A loop methionine, flanked by a largely nonpolar helix and a short strand, marks this site on a bacterial thiol-disulfide isomerase/thioredoxin. The binder is an antibody Fv. All structures and mutational effects here come from computation, and none from experiment.

Target sequence: MKDIKVLGSGCANCKTTLKLIEEVAQARGVAINLEKVDDMAAILGYGVMSTPGVVIDGKVVHAGGVPDRRKVEAWLA

Starting Fv: VH: QVQLVQSGAEVKKPGASVKVSCKAFGYTFTKSLIHWVRQAPGQGLEWVGWIIPENGRTKYAQKFQGRVTMTRDTSISTAYMELSRLRSDDTAVYYCARFGFDDDDYDNTVWGQGTMVTVSS VL: DIQMTQSPSSVSASVGDRVTIACRASQDIYNLLNWYQQRPGKAPQLLIYAADNLQSGVPSRFSGSGSGTDFTLTINSLQPEDFATYYCQQSYGQTSTFGGGTKLEIK

Folding the sequences together gives this model.
């Protein structure tokens, strides 16, 4: 099971990113724990100053803009 | 509309301090960082630091540690930057800025108009 | 602090030219790099965020690429309004740093 955090303060692209990750995980049968992090101090603690950020198992893999589906698929391979 | 309005120009002597204000309009002040960036005449942009208005936590560029203090007053949606022990090479335009943090927020990236601080003996 | 090295410091070009501007970080900043345009006497304006995302309202002749430490801003088919100074900005970690700037001048 992958621990995935989406960093952002309630933005539309943050919601779209959450949805895309859920869709790809469902389509590939990958178990994930998906969490939204919207506390500014916590977001900065990951070293991200642009959102949406994506953190997988403690590592930042994306920051800024909705990740394209192929990138998300690679994360969940 | 999102807007940042800064205090007026300042002329200071070496060794003095300056405090620049930045008042926010058109958004919830506590939901975004305020950054400070300066630009000496004819020179590039130099990041000074940020403040989190919700809790007052700050981070400063190494160069300014010990000389800069950023504060805010959430009741009047205003951020402040104070720079102490001024020297002639602190002469610059000082900007406050709200950078987009997410893609819906990038259209709300805004810079203040700038505050000229002149340090001369 | 992370250092950003921007090159060249200036470039002379003609309307219609293709120009590239490079920015190098002193450590891995992933894709956490923005590009700004600044006209004389004005505050900077955001062009590109997160390395390759075009800001709303920015012409498609602007594009960004790169990741890790090496980044490029490309302007295809320069227009008269593109003669300005360009800055990269990194936002990795808890600090931010601007590149030294590239002044784009008419030849």
């Amino acid at each position: 099971m992958k621990d995935i955090k989406v960093l952002g303060s309630g933005c539309a692209n943050c919601k779209t990113t959450l949805k895309l990750i859920e869709e790809v995980a469902q389509a590939r049968g990958v178990a994930i724990n998906l969490e939204k992090v919207d506390d500014m101090a916590a977001i900065l603690g990951y070293g991200v100053m642009s959102t949406p950020g994506v953190v997988i198992d403690g590592k930042v893999v994306h920051a800024g803009g909705v990740p394209d589906r192929r990138k998300v698929e690679a994360w969940l391979a | 509309q999102v807007q940042l309005v800064q205090s007026g120009a300042e002329v200071k002597k070496p060794g003095a301090s300056v405090k620049v204000s930045c008042k926010a309009f058109g958004y919830t002040f506590t939901k975004s960082l305020i950054h400070w960036v300066r630009q000496a005449p004819g020179q590039g942009l130099e990041w000074v630091g940020w403040i989190i208005p919700e809790n007052g936590r700050t981070k400063y560029a190494q160069k300014f540690q010990g000389r800069v203090t950023m504060t805010r007053d959430t009741s009047i949606s205003t951020a402040y930057m104070e720079l102490s022990r001024l020297r002639s090479d602190d002469t610059a335009v000082y900007y406050c800025a709200r950078f987009g943090f997410d893609d819906d927020d990038y259209d709300n990236t805004v810079w203040g108009q700038g505050t000229m601080v002149t340090v001369s003996s | 602090d992370i250092q950003m090295t921007q090159s060249p410091s200036s470039v002379s070009a003609s309307v219609g030219d293709r120009v590239t501007i490079a920015c190098r970080a002193s450590q891995d900043i992933y894709n956490l790099l923005n590009w700004y345009q600044q006209r004389p006497g004005k505050a900077p304006q955001l062009l590109i965020y997160a390395a390759d995302n075009l800001q709303s309202g920015v012409p498609s002749r602007f594009s960004g690429s790169g990741s890790g430490t090496d980044f490029t801003l490309t302007i295809n088919s320069l227009q008269p309004e593109d003669f300005a100074t360009y800055y990269c900005q990194q936002s990795y970690g808890q600090t931010s740093t601007f590149g030294g700037g590239t002044k784009l001048e008419i030849k």

Binder residues carry H: or L: for the heavy or light chain, while target residues, such as that methionine, Met49, have no prefix. Numbering is sequential along each chain. Each mutant is compared with the parent sequence, the best design up to that point.

L:Leu32Val gives a predicted gain. The shorter CDR-L1 side chain lies against Gly64 instead of Ala63, and the Fv shifts, perhaps because valine fits this flat surface more closely. H:His35 reaches Met49, H:Phe101 adds Val48 and H:Trp50 moves from Leu44 to Gly47, while H:Leu33 and H:Ile52 leave Met40. This mutant becomes the parent sequence.

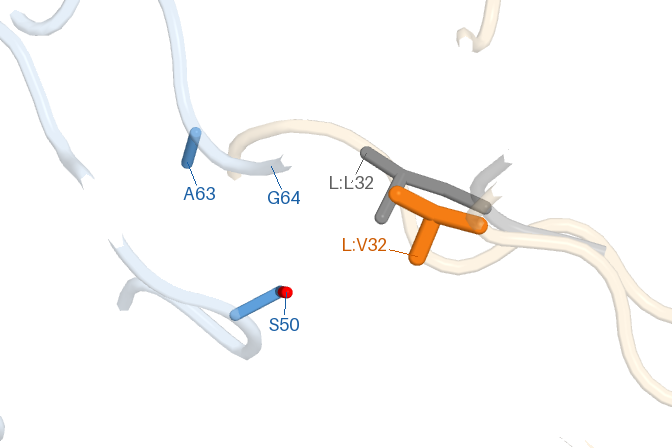
L:Leu32Val, with the old side chain gray, the new one orange, and target residues Ser50, Ala63 and Gly64 blue. Throughout, dashed lines are the polar contacts of just the one model drawn; the text follows the consensus of the predictions, so the two can differ.

Combining H:Glu54Tyr, L:Asn31Glu, L:Val32Leu and L:Gln94Lys brings a large predicted loss, with no reliable model of the complex. Besides reversing the valine change, it removes a glutamine that hydrogen-bonds to the Tyr46 backbone and rests on Val60. The other two positions had no stable contacts, but the effects cannot be separated.

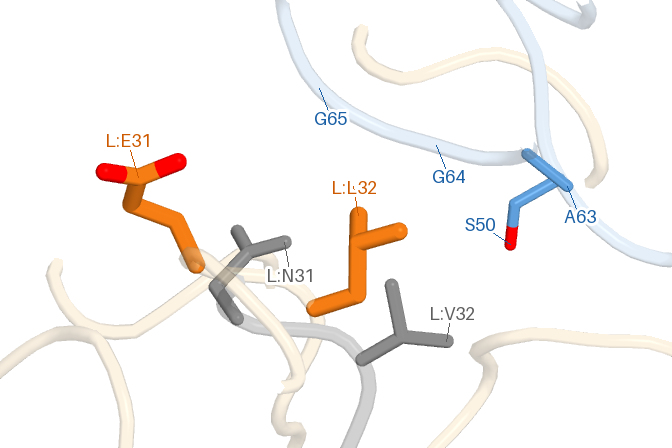
L:Val32Leu and L:Asn31Glu beside Ser50, Ala63, Gly64 and Gly65.

H:Ile52Asn with L:Ser96Phe produces a large predicted loss and leaves the binding geometry uncertain. The isoleucine covered Leu44 and Gly45, and the serine just reached Met49. A phenyl ring may crowd that methionine, though either mutation could be responsible.

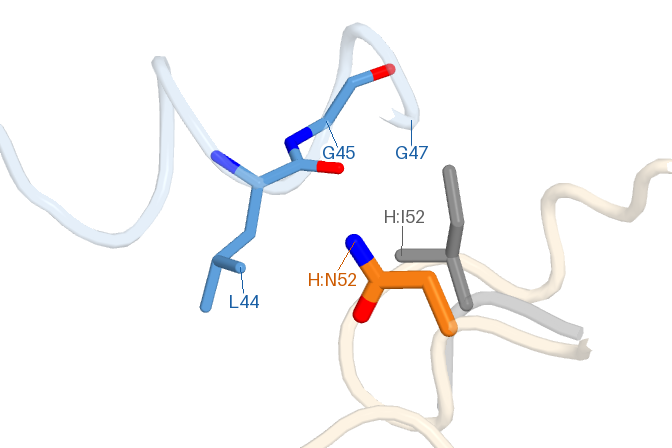
H:Ile52Asn on the parent's pose, near Leu44, Gly45 and Gly47.

For H:Arg57Ser, H:Phe101Trp, L:Tyr92Leu and L:Gly93Ser, the result is a predicted loss. In a shifted pose, the bulkier tryptophan keeps Met40, Ile43 and Thr51 but gives up Leu44, Val48 and Met49. Hydrogen bonds also disappear: H:Arg57 to the Gly45 backbone, L:Tyr92 to His62 and Lys71, and the main-chain link from L:Gly93 to Ala63.

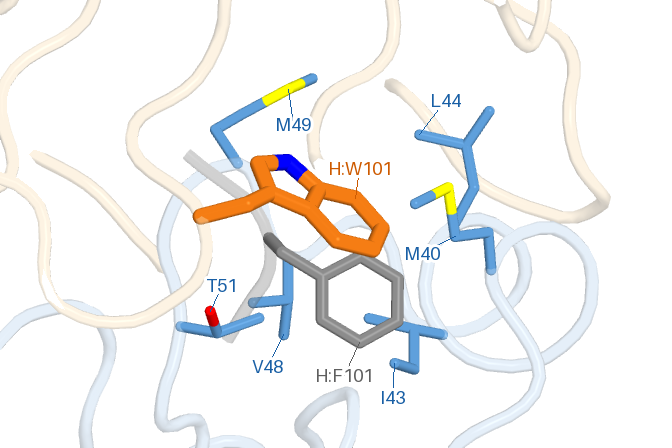
H:Phe101Trp among Met40, Ile43, Leu44, Val48, Met49 and Thr51.

H:Phe101Ala, H:Asp102Thr, L:Ser91Ile and L:Gln94Lys together cause a large predicted loss, and the Fv cannot be placed with confidence. Alanine probably leaves the phenylalanine's hydrophobic patch unfilled. The mutant also puts bulk where serine met Met49, removes the glutamine bonded to Tyr46 and replaces an aspartate that brushed Thr51.

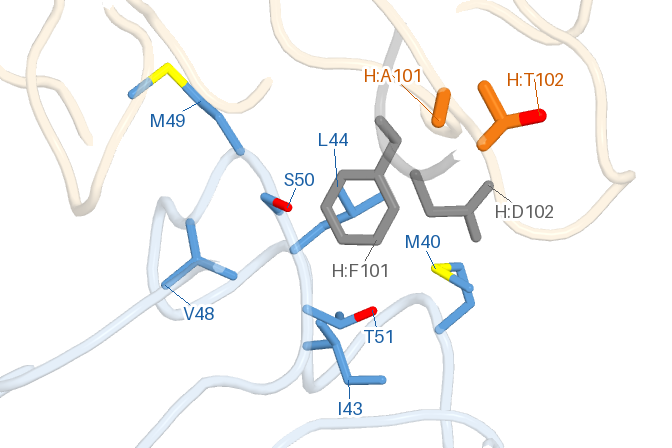
H:Phe101Ala and H:Asp102Thr on the parent's pose, with Met40, Ile43, Met49 and Thr51.

L:Tyr92Thr alone leads to a large predicted loss, with no dependable pose. This CDR-L3 tyrosine lies on His62 and Ala63 and hydrogen-bonds to His62 and Lys71. Threonine retains a hydroxyl but presumably lacks the reach and ring surface to do either job.

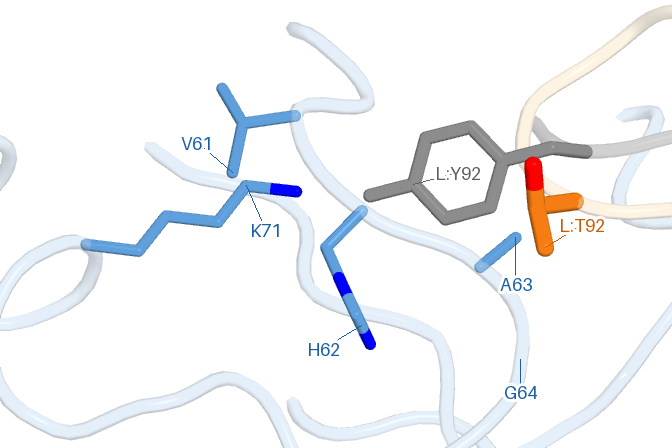
L:Tyr92Thr facing His62, Ala63 and Lys71.

With H:Arg57Lys, L:Asp28Ser, L:Tyr30Phe and L:Tyr92Lys, the predicted loss is large. The Fv sits differently, and among the new residues only L:Lys92 makes even a glancing contact, at Gly45. L:Tyr30 had rested on His62 and Pro67 and bonded to Asp68. Any relief from removing the negative L:Asp28 near Asp68 seems outweighed by the lost tyrosine and arginine interactions.

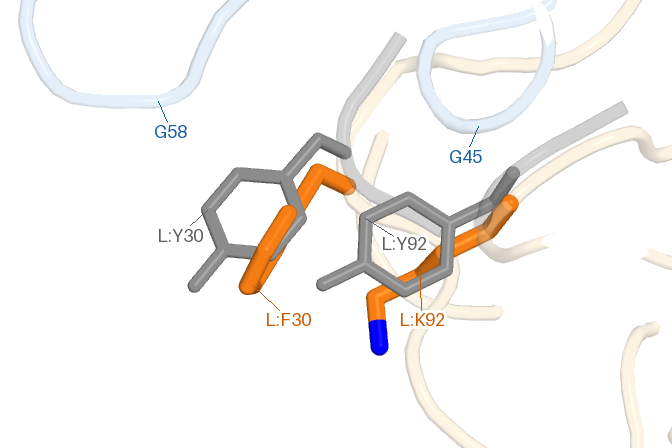
L:Tyr92Lys and L:Tyr30Phe, shown with Gly45 and Gly58.

H:Ser32Gly, H:Asn55Asp, H:Phe101Ile and H:Tyr106Pro add up to a predicted loss. Isoleucine holds Met40 and Met49 and makes backbone hydrogen bonds to Thr51, but no longer covers Ile43, Leu44 or Val48. As the pose shifts, L:Tyr92 also loses its packing with His62. The other replaced residues had little or no contact, making the missing ring a plausible cause.

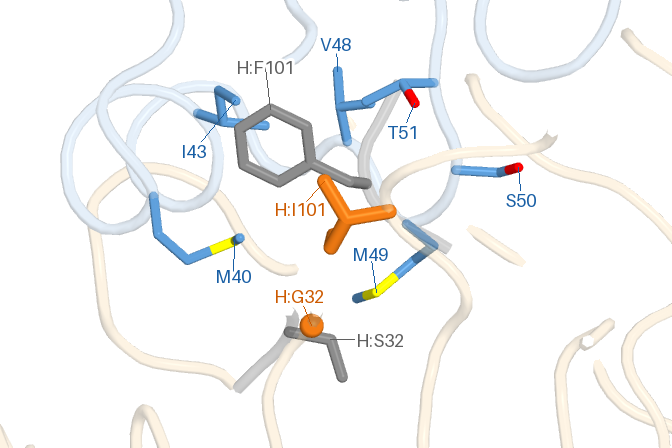
H:Phe101Ile and H:Ser32Gly near Met40, Ile43, Met49 and Thr51.

Pairing H:Phe101Met with L:Tyr92Arg yields a predicted loss. The Fv moves, and methionine keeps part of the hydrophobic patch but misses Met40 and Leu44. Arginine finds no lasting partner, possibly because its positive charge is unwelcome near Lys71.

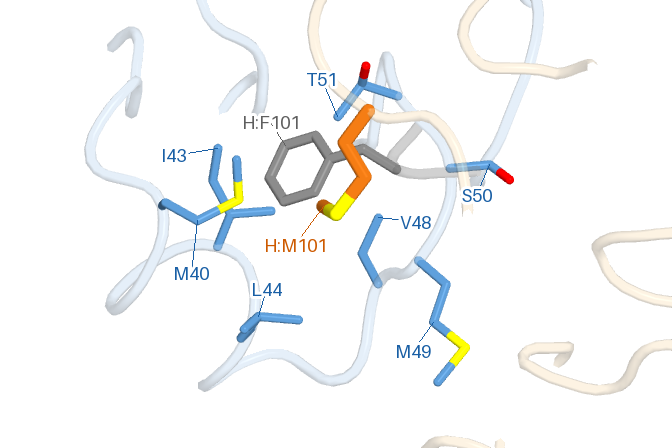
H:Phe101Met with Met40, Ile43, Leu44, Val48 and Met49.

H:Ile52Pro plus L:Tyr30Leu comes out as a large predicted loss. Proline retains Leu44 but drops Gly45, while leucine trades His62, Pro67 and the Asp68 hydrogen bond for Val60 and Val61. The H:Phe101 contact with Val48 and the L:Gln94 bond to Tyr46 go too, suggesting a disturbance across the interface.

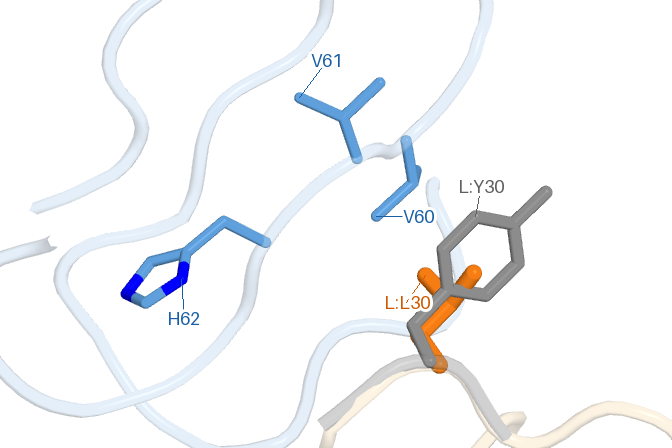
L:Tyr30Leu beside Val60, Val61 and His62.

L:Tyr30His by itself is a predicted loss. Histidine only grazes Gly64 and Val66, replacing none of the tyrosine's interactions with His62, Pro67 and Asp68. A smaller polar ring appears insufficient here.

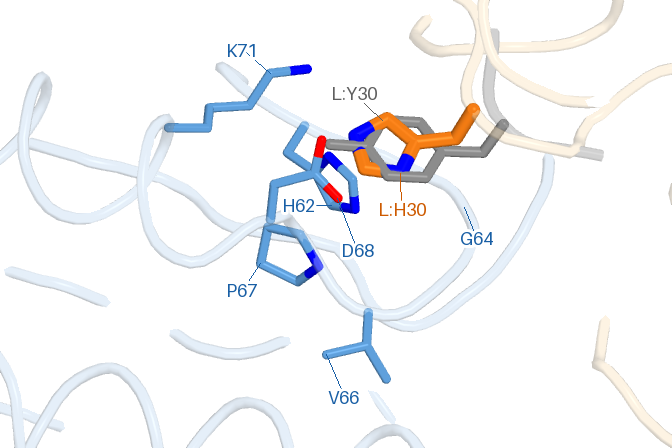
L:Tyr30His with His62, Gly64, Val66, Pro67 and Asp68.

From L:Val32Gly and L:Gly93Met comes a predicted loss. Removing the valine gives up packing on Gly64, and methionine reaches Val60 but lacks the main-chain bond to Ala63. Nearby, L:Ser91 and L:Tyr92 lose their packing with Met49 and His62, respectively. Glycine at L:93 may be what lets this loop approach closely.

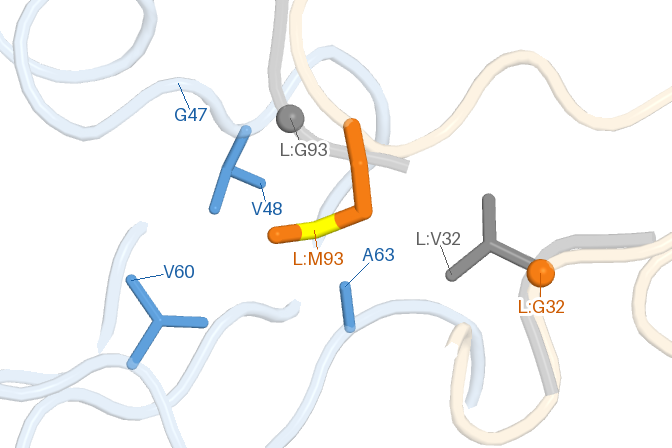
L:Gly93Met and L:Val32Gly near Gly47, Val48, Val60 and Ala63.

H:Lys31Leu with H:Gly100Pro delivers a predicted gain. Where lysine brushed only Leu44, leucine also skims Met40 and Ala41, a reasonable match for this nonpolar helix. Proline, like glycine, hardly meets Met49 but may stiffen CDR-H3. There, H:Asp102 gains hydrogen bonds to Ser50 and the Thr51 backbone, although H:Phe101 leaves Ile43 and Val48. Neither mutation is tested alone, and both enter the parent sequence.

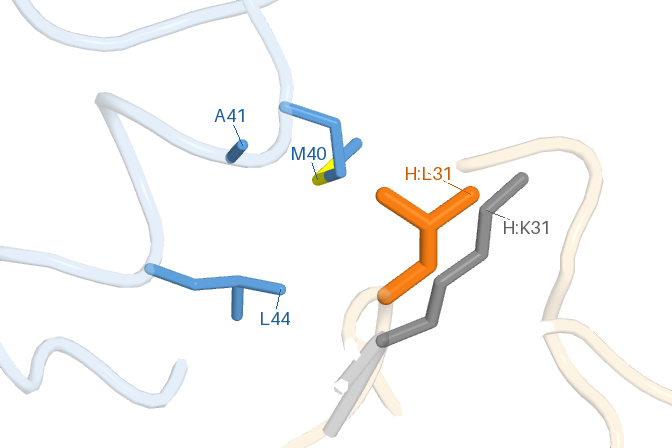
H:Lys31Leu alongside Met40, Ala41 and Leu44.

L:Thr95Ile is predicted to be about neutral. Either side chain makes only marginal contact with Met49. H:Leu33 and H:Trp50 now lean on that methionine without a clear benefit, so the parent sequence is unchanged.

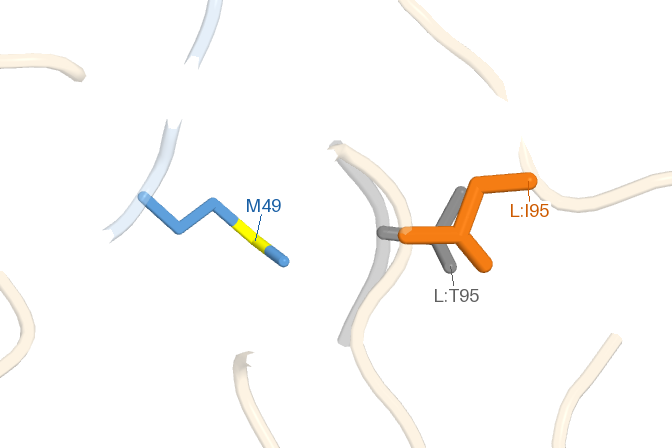
L:Thr95Ile next to Met49.

Together, H:Ile52Asn, H:Glu54Tyr, L:Asn31Lys and L:Thr95Ile make a predicted gain. In CDR-H2, asparagine exchanges packing on Leu44 and Gly45 for a hydrogen bond to the Leu44 backbone, and tyrosine covers Ala41 where glutamate had no stable partner. L:Lys31 loses a faint contact with Gly65, and L:Ile95 still grazes Met49. H:Leu31 settles onto Ala41, and H:Leu33 and H:Trp50 onto Met49, while H:Asp102 loses its new bonds.

Better coverage of the helix may explain the gain. Both CDR-H2 mutations appeared earlier in large losses, which may therefore reflect their companion mutations or the older background. All four join the parent sequence.

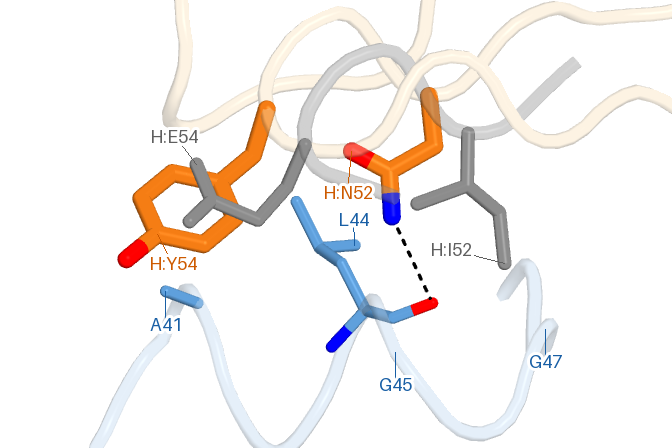
H:Ile52Asn and H:Glu54Tyr with Ala41, Leu44, Gly45 and Gly47.

L:Tyr92Asn results in a predicted loss. Asparagine only skims Met49, Ala63 and Gly64, and the bonds to His62 and Lys71 vanish. Ser50 also swaps its backbone hydrogen-bond partner from H:Phe101 to L:Ser91. As with threonine, a short polar group seems unable to stand in for tyrosine.

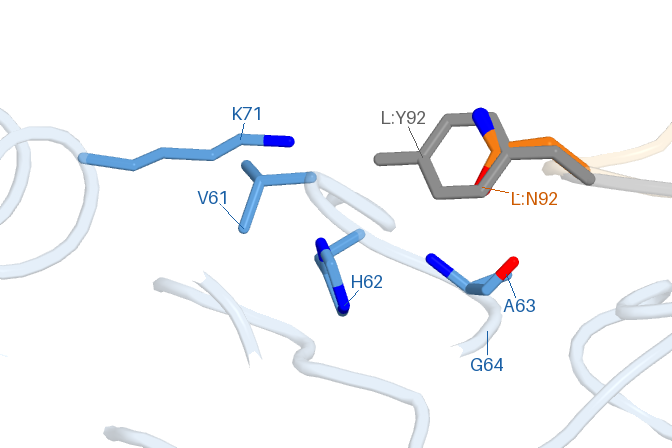
L:Tyr92Asn facing His62, Ala63, Gly64 and Lys71.

For H:His35Met with H:Asp102His, a large loss is predicted. The new histidine bonds to and rests on Ser9, whereas aspartate only brushed Ser9, Cys11 and Thr51. However, H:35 loses Met49 and the pose shifts, separating H:Leu31 from Ala41 and costing H:Phe101 its Val48 contact and Ser50 bond. An added contact at the edge apparently cannot offset a disturbed center.

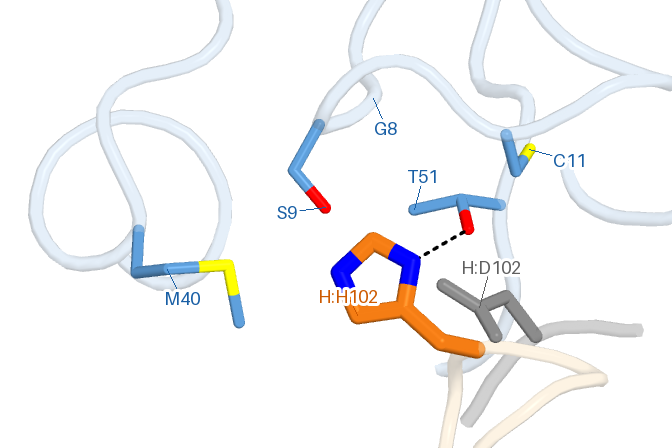
H:Asp102His near Ser9, Cys11 and Thr51.

The best design overall carries H:Lys31Leu, H:Ile52Asn, H:Glu54Tyr, H:Gly100Pro, L:Asn31Lys, L:Leu32Val and L:Thr95Ile. It shows a large predicted gain over the start, with a confidently modelled interface.

Final Fv: VH: QVQLVQSGAEVKKPGASVKVSCKAFGYTFTLSLIHWVRQAPGQGLEWVGWINPYNGRTKYAQKFQGRVTMTRDTSISTAYMELSRLRSDDTAVYYCARFPFDDDDYDNTVWGQGTMVTVSS VL: DIQMTQSPSSVSASVGDRVTIACRASQDIYKVLNWYQQRPGKAPQLLIYAADNLQSGVPSRFSGSGSGTDFTLTINSLQPEDFATYYCQQSYGQISTFGGGTKLEIK

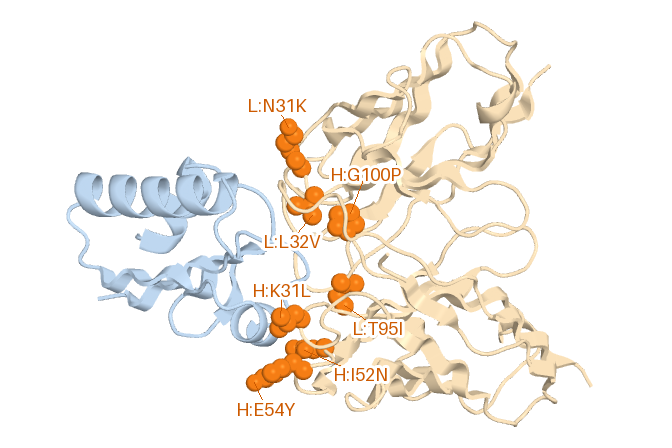
The final complex, with the target pale blue, the binder pale orange and side chains that differ from the start as orange spheres.

Against this target, the predictions favor aromatic anchors on either side of an enclosed Met49. The clearest preferences are tyrosine at L:92, for packing and hydrogen bonds around His62 and Lys71, and tyrosine at L:30, against His62 and Pro67. Phenylalanine at H:101 spans the hydrophobic patch from Met40 to Thr51; every replacement fares worse, though always alongside other mutations. H:Leu33, H:His35, H:Trp50, L:Ser91 and L:Ser96 surround Met49.

The models also prefer valine over leucine at L:32, next to Gly64. With less direct support, they favor nonpolar surface at H:31 and H:54 over Ala41, proline at H:100, and hydrogen bonds to the target backbone from H:Asn52, L:Gly93 and L:Gln94. They argue against shortening the anchor tyrosines and, from combined mutants only, against positive charge at L:92 or L:94 and bulky side chains at L:91, L:93 or L:96.